User: Which surface of this Flavobacteriaceae DUF922 domain-containing protein does the minibinder cover?

Target: MYKGLLLLWVFLSLQTKESEIAWSADYKLQWSNFKGAPNMNSDAAATTASGITFGYRMSETDGQITQFKADVTAHFYPDKSWYKPEEVSNHILEHEQLHFDITELHARILRQHISKLQVPNSVNKELENWHQHVLKDLGAMQNAYDAASDFSRNKEQQTHWKETVTKQLAELKAFAKQD

Starting binder: MVLFKSVKKDGNKIEIVIIKEDENGNLIIITITIIIDKDGGKTTIDYPVTIISIFPSKAYLSPEEQLLKELLNQ

Modelled complex:
């Protein structure tokens, strides 16, 4: 994809209100959420794009930070996610859902770290450090899941990972996003 | 790798957009809005920041599912 087209897509995605789905305990992904054109040059049956949206606001008066507010959301991106209709199953959909669940897990981990920050000091540095640390761990866990499950093909490992991630999400229930 | 960077000033507001790709292909989008207000001799600086990190993933058919699909596609 030309860089110009990538930048246009990113700009348009930032302007649309339907370019993302926030993770919710009450909603499981459906294939109808995967709206991207399938890459027929890829041997993958499906691809999920998810990530963390980290927004924060700092207010500073006379050189001192007086307020800090942060918002962390795990998002699924319909226009960047795709599937090949003749190659998918519910098992593969569950594999993609677990990738999204792992993203939510790390959103909760980041929310937990943010909850411990002391506002008057070095909050920018600590915030950036925790954000980068969590993103590194998210990427590593996503890769470890795919390695262990062989990209959905090892069904026993996929089941094991589903149980583990479900337990870990429950342990961090206090850091689920509140509406 | 930085793919895009812009800085735009509109009155008391500065908007910065940075789009970069990390070594694993993850897309990181950073938007920073700096708002500088002066009211009653007091200066307030407001820093709303949004960072979007996107992690793509993949799934594949098993060799058994692949073979079955090939047999059914006559």

Model: It lies along an exposed strand edge and the neighbouring helices. The binder's fourth strand pairs with the target backbone from Ala45 to Glu60, and binder Phe55 rests against target Leu135, Leu138 and Gly139. Every structure and outcome here is a computed prediction, with nothing measured.

User: What does Leu27Tyr/Ile45Val/Tyr60Ser do to the binder?

Model: It is predicted to be harmless, and the start remains the running best. Ser60 gives up the tyrosine's packing against target Asp43, Ala44, Phe151 and Arg153, but hydrogen-bonds to Ala45, Ala46 and Glu96. Val45 keeps the backbone pairing with target Glu60, and Tyr27 reaches target Leu6. Gains and losses may cancel.

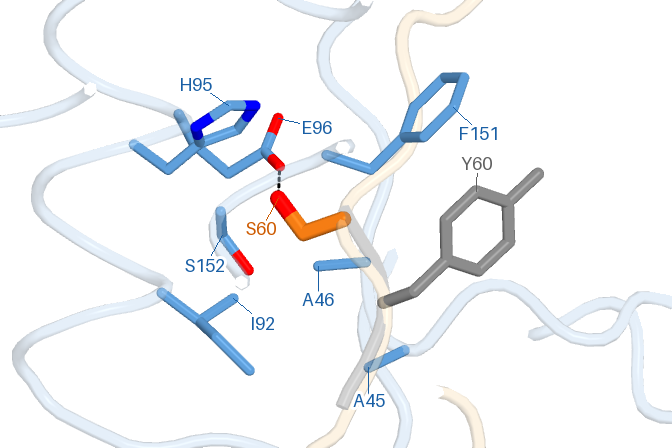
Tyr60Ser near target Ala45, Ala46, Glu96 and Phe151, with the old side chain gray, the new one orange and target residues blue. Each close-up shows one of several predicted models, with close polar atoms joined by dashes; the text goes by what most predictions agree on, which may be fewer bonds.

User: And Thr50Gly/Ala59Pro?

Model: This mutant underperforms badly in silico, with no reliable placement on the target. Ala59 had paired with the backbone of target Ala45 and Ala46, and proline lacks the amide hydrogen such pairing uses. Thr50 made little contact, but glycine could loosen the strand, so either mutation may contribute.

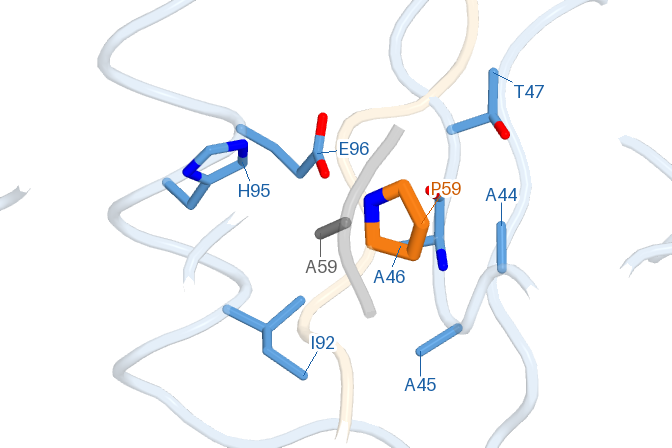
Ala59Pro laid onto the earlier design's pose, near target Ala45, Ala46, His95 and Glu96.

User: What about Tyr47Ala/Tyr60Lys?

Model: The pair is predicted to be neutral and is not kept. The binder shifts, with Ala47 pairing with target Tyr56 instead of Met58. Lys60 loses the aromatic packing and makes a backbone hydrogen bond to target Arg153. New contacts elsewhere, such as binder Ile54 against target Thr47, may compensate.

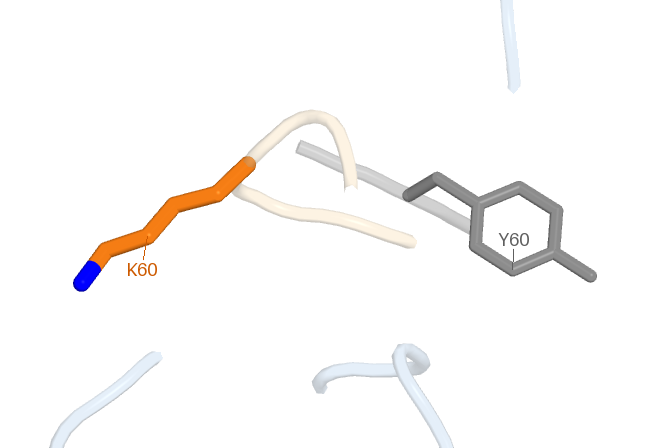
Tyr60Lys, with the old binder laid onto the new pose and no target residue close enough to draw.

User: How does Ala59His fare?

Model: It is predicted to be harmful, and the binding mode becomes uncertain. Alanine's methyl group sat against target His95, with its backbone bonded to Glu96. An imidazole ring is probably too bulky there.

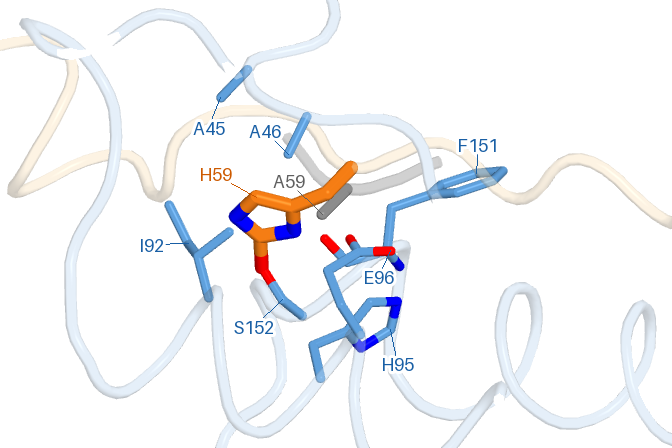
Ala59His near target Ile92, His95, Glu96 and Phe151.

User: And Ser53Pro/Ala59Pro?

Model: In silico it underperforms by a wide margin, without a dependable pose. Ser53 had paired with target Ile52 and packed against Leu135. Both prolines replace residues that bond to the target backbone, which plausibly breaks the shared sheet.

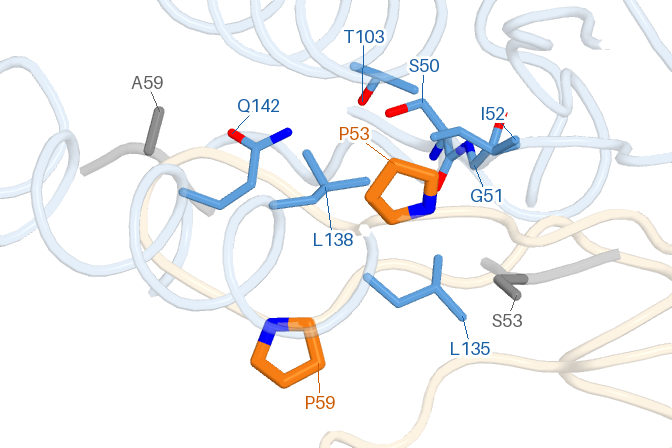
Ser53Pro/Ala59Pro laid onto the earlier design's pose, with target Ser50, Ile52, Leu135 and Leu138 drawn.

User: What does Gln66Arg do?

Model: It is predicted to be helpful and becomes the running best. Gln66, in the binder's helix, had no lasting target contact, whereas arginine just reaches target Asp43 and Glu87. A positive charge likely suits these acidic loops. Along the strand, binder Thr43 and Asp46 also gain hydrogen bonds to target Asp62 and Ser59, respectively.

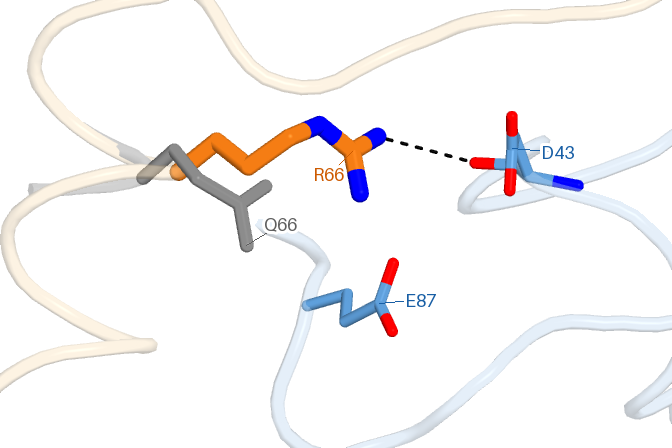
Gln66Arg beside target Asp43 and Glu87.

User: How about Thr44Ile/Ser53Pro/Ala59Pro?

Model: The prediction is that it is very harmful, and no trustworthy pose emerges. Isoleucine cannot make Thr44's side-chain hydrogen bond to target Thr61, but the two prolines caused a similar collapse without it and are the likelier cause.

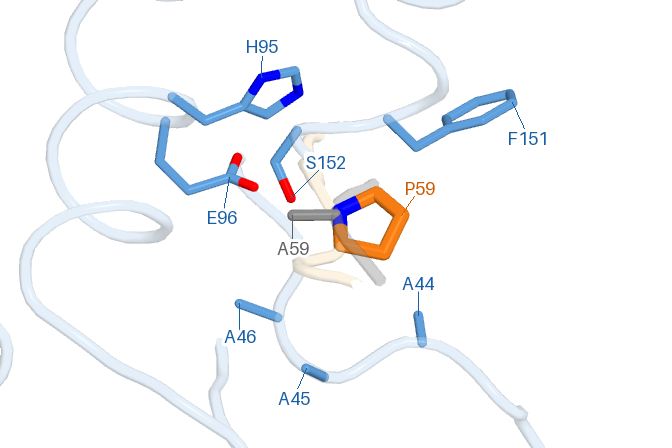
Ala59Pro laid onto the earlier design's pose, near target Ala45, Ala46, Glu96 and Phe151.

User: And Ser57His?

Model: It outperforms the running best in silico and is carried forward. Serine's hydrogen bond to target Glu96 goes, but histidine keeps the backbone pairing with Thr48 and packs against Gln142 as well as His99. The ring seems to fill a polar space between the target's helices that serine leaves partly empty.

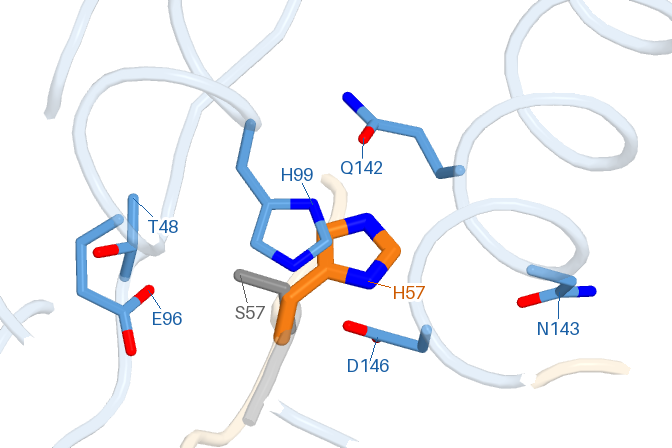
Ser57His among target Thr48, His99, Gln142 and Asp146.

User: What happens with Ala59Ser?

Model: This one is predicted to be harmful. Serine keeps the pairing with target Ala45 and Ala46 and hydrogen-bonds to Glu96, but loses alanine's packing against His95. In this background, the hydroxyl apparently does not make up for that loss.

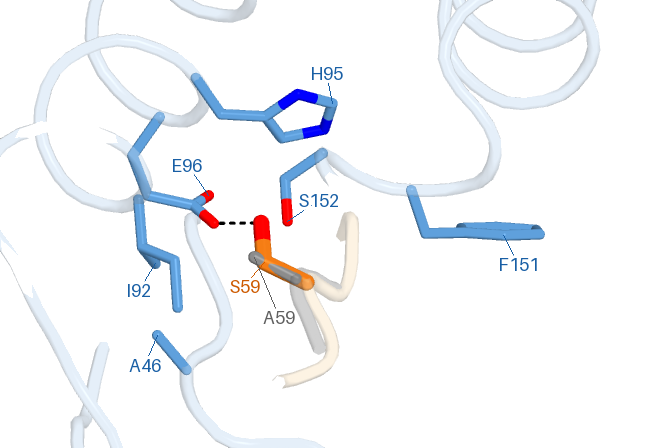
Ala59Ser near target Ala46, His95 and Glu96.

User: And Ile45Leu/Ala59Ser?

Model: It too underperforms in silico. Leu45 pairs with target Glu60 just as isoleucine did, while Ser59 again loses the packing against target His95. The serine alone could account for the decline.

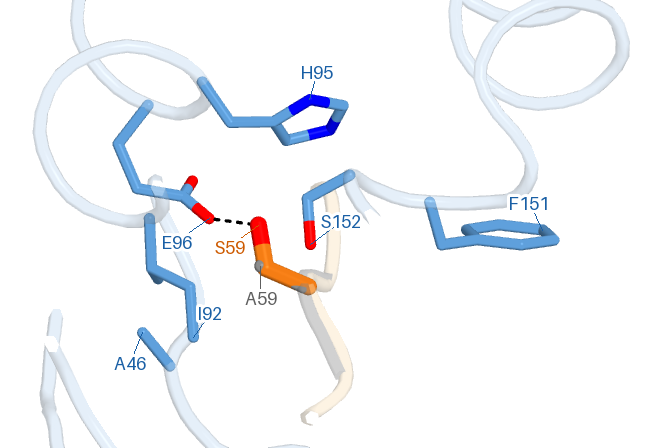
Ala59Ser with target Ile92, His95, Glu96 and Ser152.

User: What about Tyr47Thr/Tyr60Phe/Lys69Arg?

Model: Together they are predicted to be harmless, leaving the running best unchanged. Thr47 keeps the backbone pairing with target Met58 but loses the packing against it and Asn124. Phe60 reproduces the tyrosine's contacts, suggesting the hydroxyl is dispensable. Arg69 bonds to the backbone of target Val88 as well as Glu86, with no evident net gain.

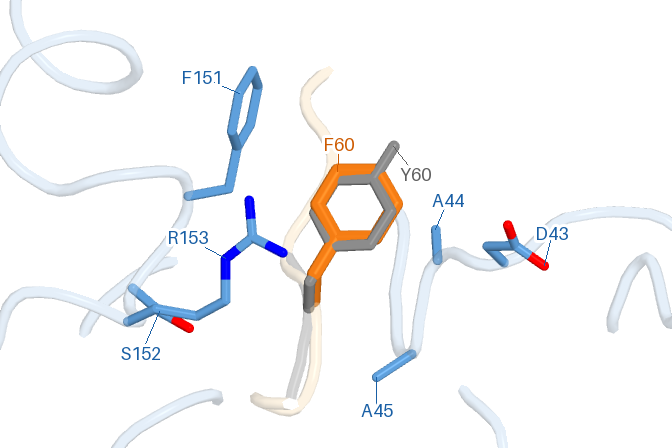
Tyr60Phe among target Asp43, Ala44, Phe151 and Arg153.

User: How does Pro56Lys/Ala59Ser do?

Model: It outperforms the running best in silico, and both mutations are kept. Pro56 only brushed the target strand, whereas lysine packs against target Ala49 and may let the binder strand take a more regular shape. Ser59 makes the same trade as before. Since serine alone was unfavorable, the gain probably comes from Lys56 or from the two acting together.

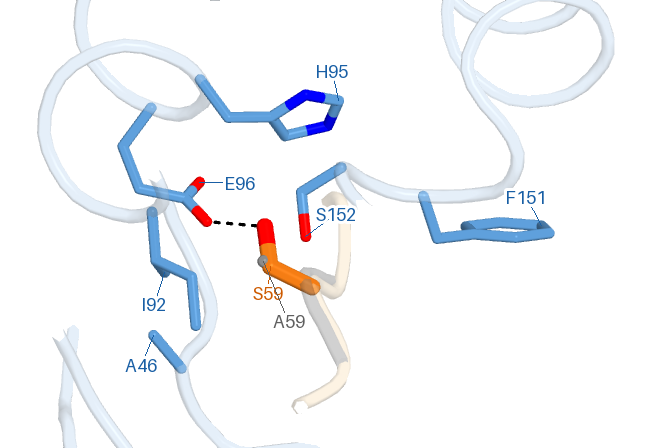
Ala59Ser beside target Ala46, His95, Glu96 and Phe151.

User: And Tyr47Thr/Pro48Ile/Tyr60Phe?

Model: The trio is predicted to be helpful and becomes the running best. Pro48 made only glancing contact, but Ile48 packs against target Arg57, as does binder Asp46. Thr47 keeps its backbone pairing and Phe60 its ring contacts. Those two appeared in a neutral mutant earlier, which points to the strand-favoring isoleucine, though it is not tested alone.

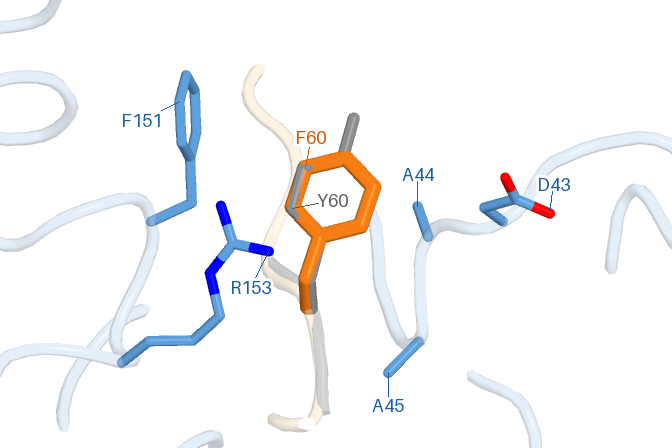
Tyr60Phe near target Asp43, Ala44, Ala45, Phe151 and Arg153.

User: What does Ile29Tyr/Ser53Val/Arg66Tyr do?

Model: It performs about the same in silico and is not adopted. Val53 keeps serine's contacts with target Ile52 and Leu135, and Tyr29 grazes target Lys80. Tyr66 loses the salt bridge that arginine has by now formed with target Glu87. New packing by binder Leu27 on target Lys80 and binder Ile52 on target Thr53 may offset that.

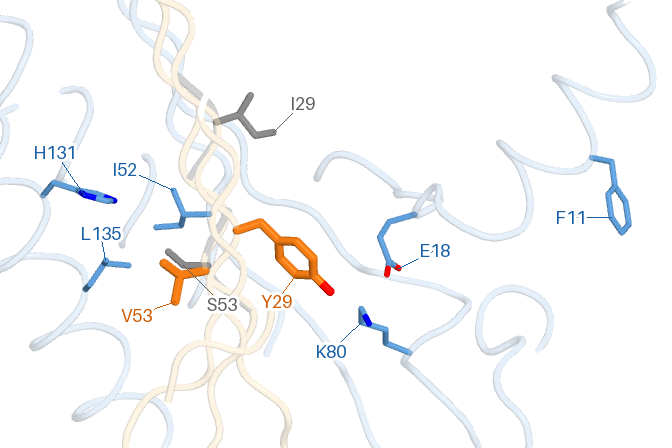
Ser53Val and Ile29Tyr with target Ile52, Lys80, His131 and Leu135.

User: And Ile45Leu/Ile52Pro/Glu65Lys?

Model: A strongly harmful effect is predicted. Lys65 loses glutamate's salt bridge to target Lys155 and puts a like charge in its place. Pro52 touches the target as lightly as isoleucine did, but could strain the strand, and binder His57 loses a hydrogen bond to target Asp146. Leu45 keeps its pairing with target Glu60. The charge reversal and the proline are both plausible causes.

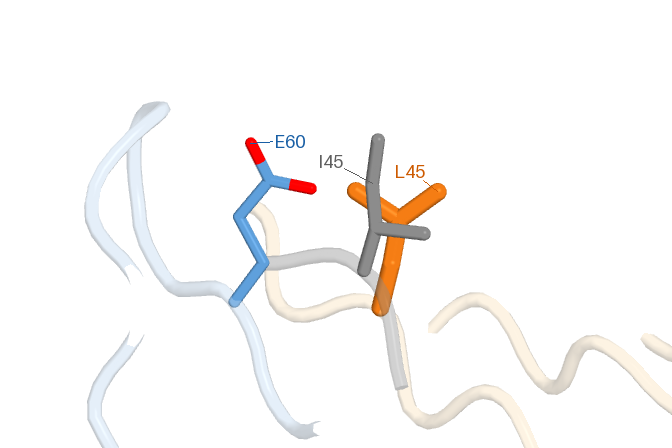
Ile45Leu beside target Glu60.

User: What about Thr44Lys?

Model: It is predicted to be harmless, and the running best stands. In this design either side chain only skims target Glu60 and Thr61, so there seems little to gain or lose.

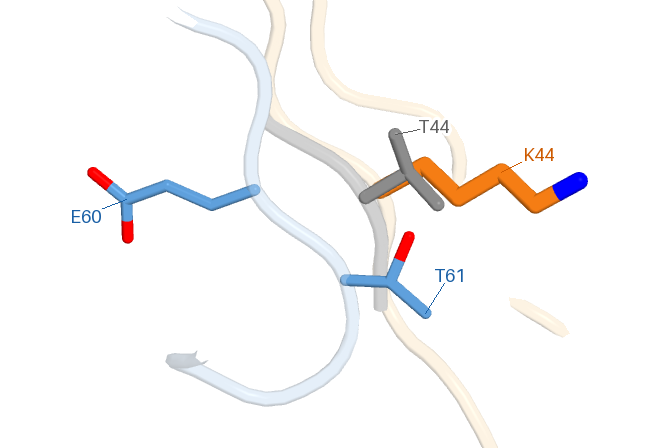
Thr44Lys near target Glu60 and Thr61.

User: Which design comes out best overall?

Model: The one carrying Tyr47Thr/Pro48Ile/Pro56Lys/Ser57His/Ala59Ser/Tyr60Phe/Gln66Arg. It far outperforms the start in silico, with a confidently modelled interface.

Its sequence: MVLFKSVKKDGNKIEIVIIKEDENGNLIIITITIIIDKDGGKTTIDTIVTIISIFKHKSFLSPEERLLKELLNQ

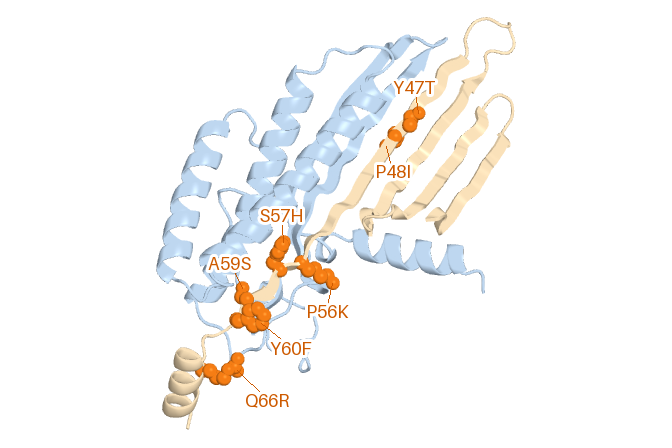
The whole final complex, with the target pale blue, the binder pale orange and side chains that differ from the start as orange spheres.

User: So what does this target want from a binder?

Model: The predictions favor a long, regular strand that pairs with the target through the odd-numbered binder positions from 43 to 59. Hydrophobic side chains anchor its middle: Val49 on target Tyr56, Ile51 on His131, Ile54 on Tyr77 and Lys80, and Phe55 on Leu135 and Leu138. Mutants that replace the prolines at 48 and 56 with isoleucine and lysine come out ahead.

Binder position 57 favors histidine, which reaches target His99, Gln142 and Asp146. Position 59 suits a small residue: alanine, or serine when accompanied by Lys56. An aromatic ring at 60 fits against target Phe151 and Arg153, although mutants without it hold level. Complementary charges complete the interface, with binder Asp46 facing target Arg57, Glu65 facing Lys155 and Arg66 facing Glu87.

The predictions argue against bulk at 59, against new prolines in the pairing strand and, less certainly, against a positive charge at 65.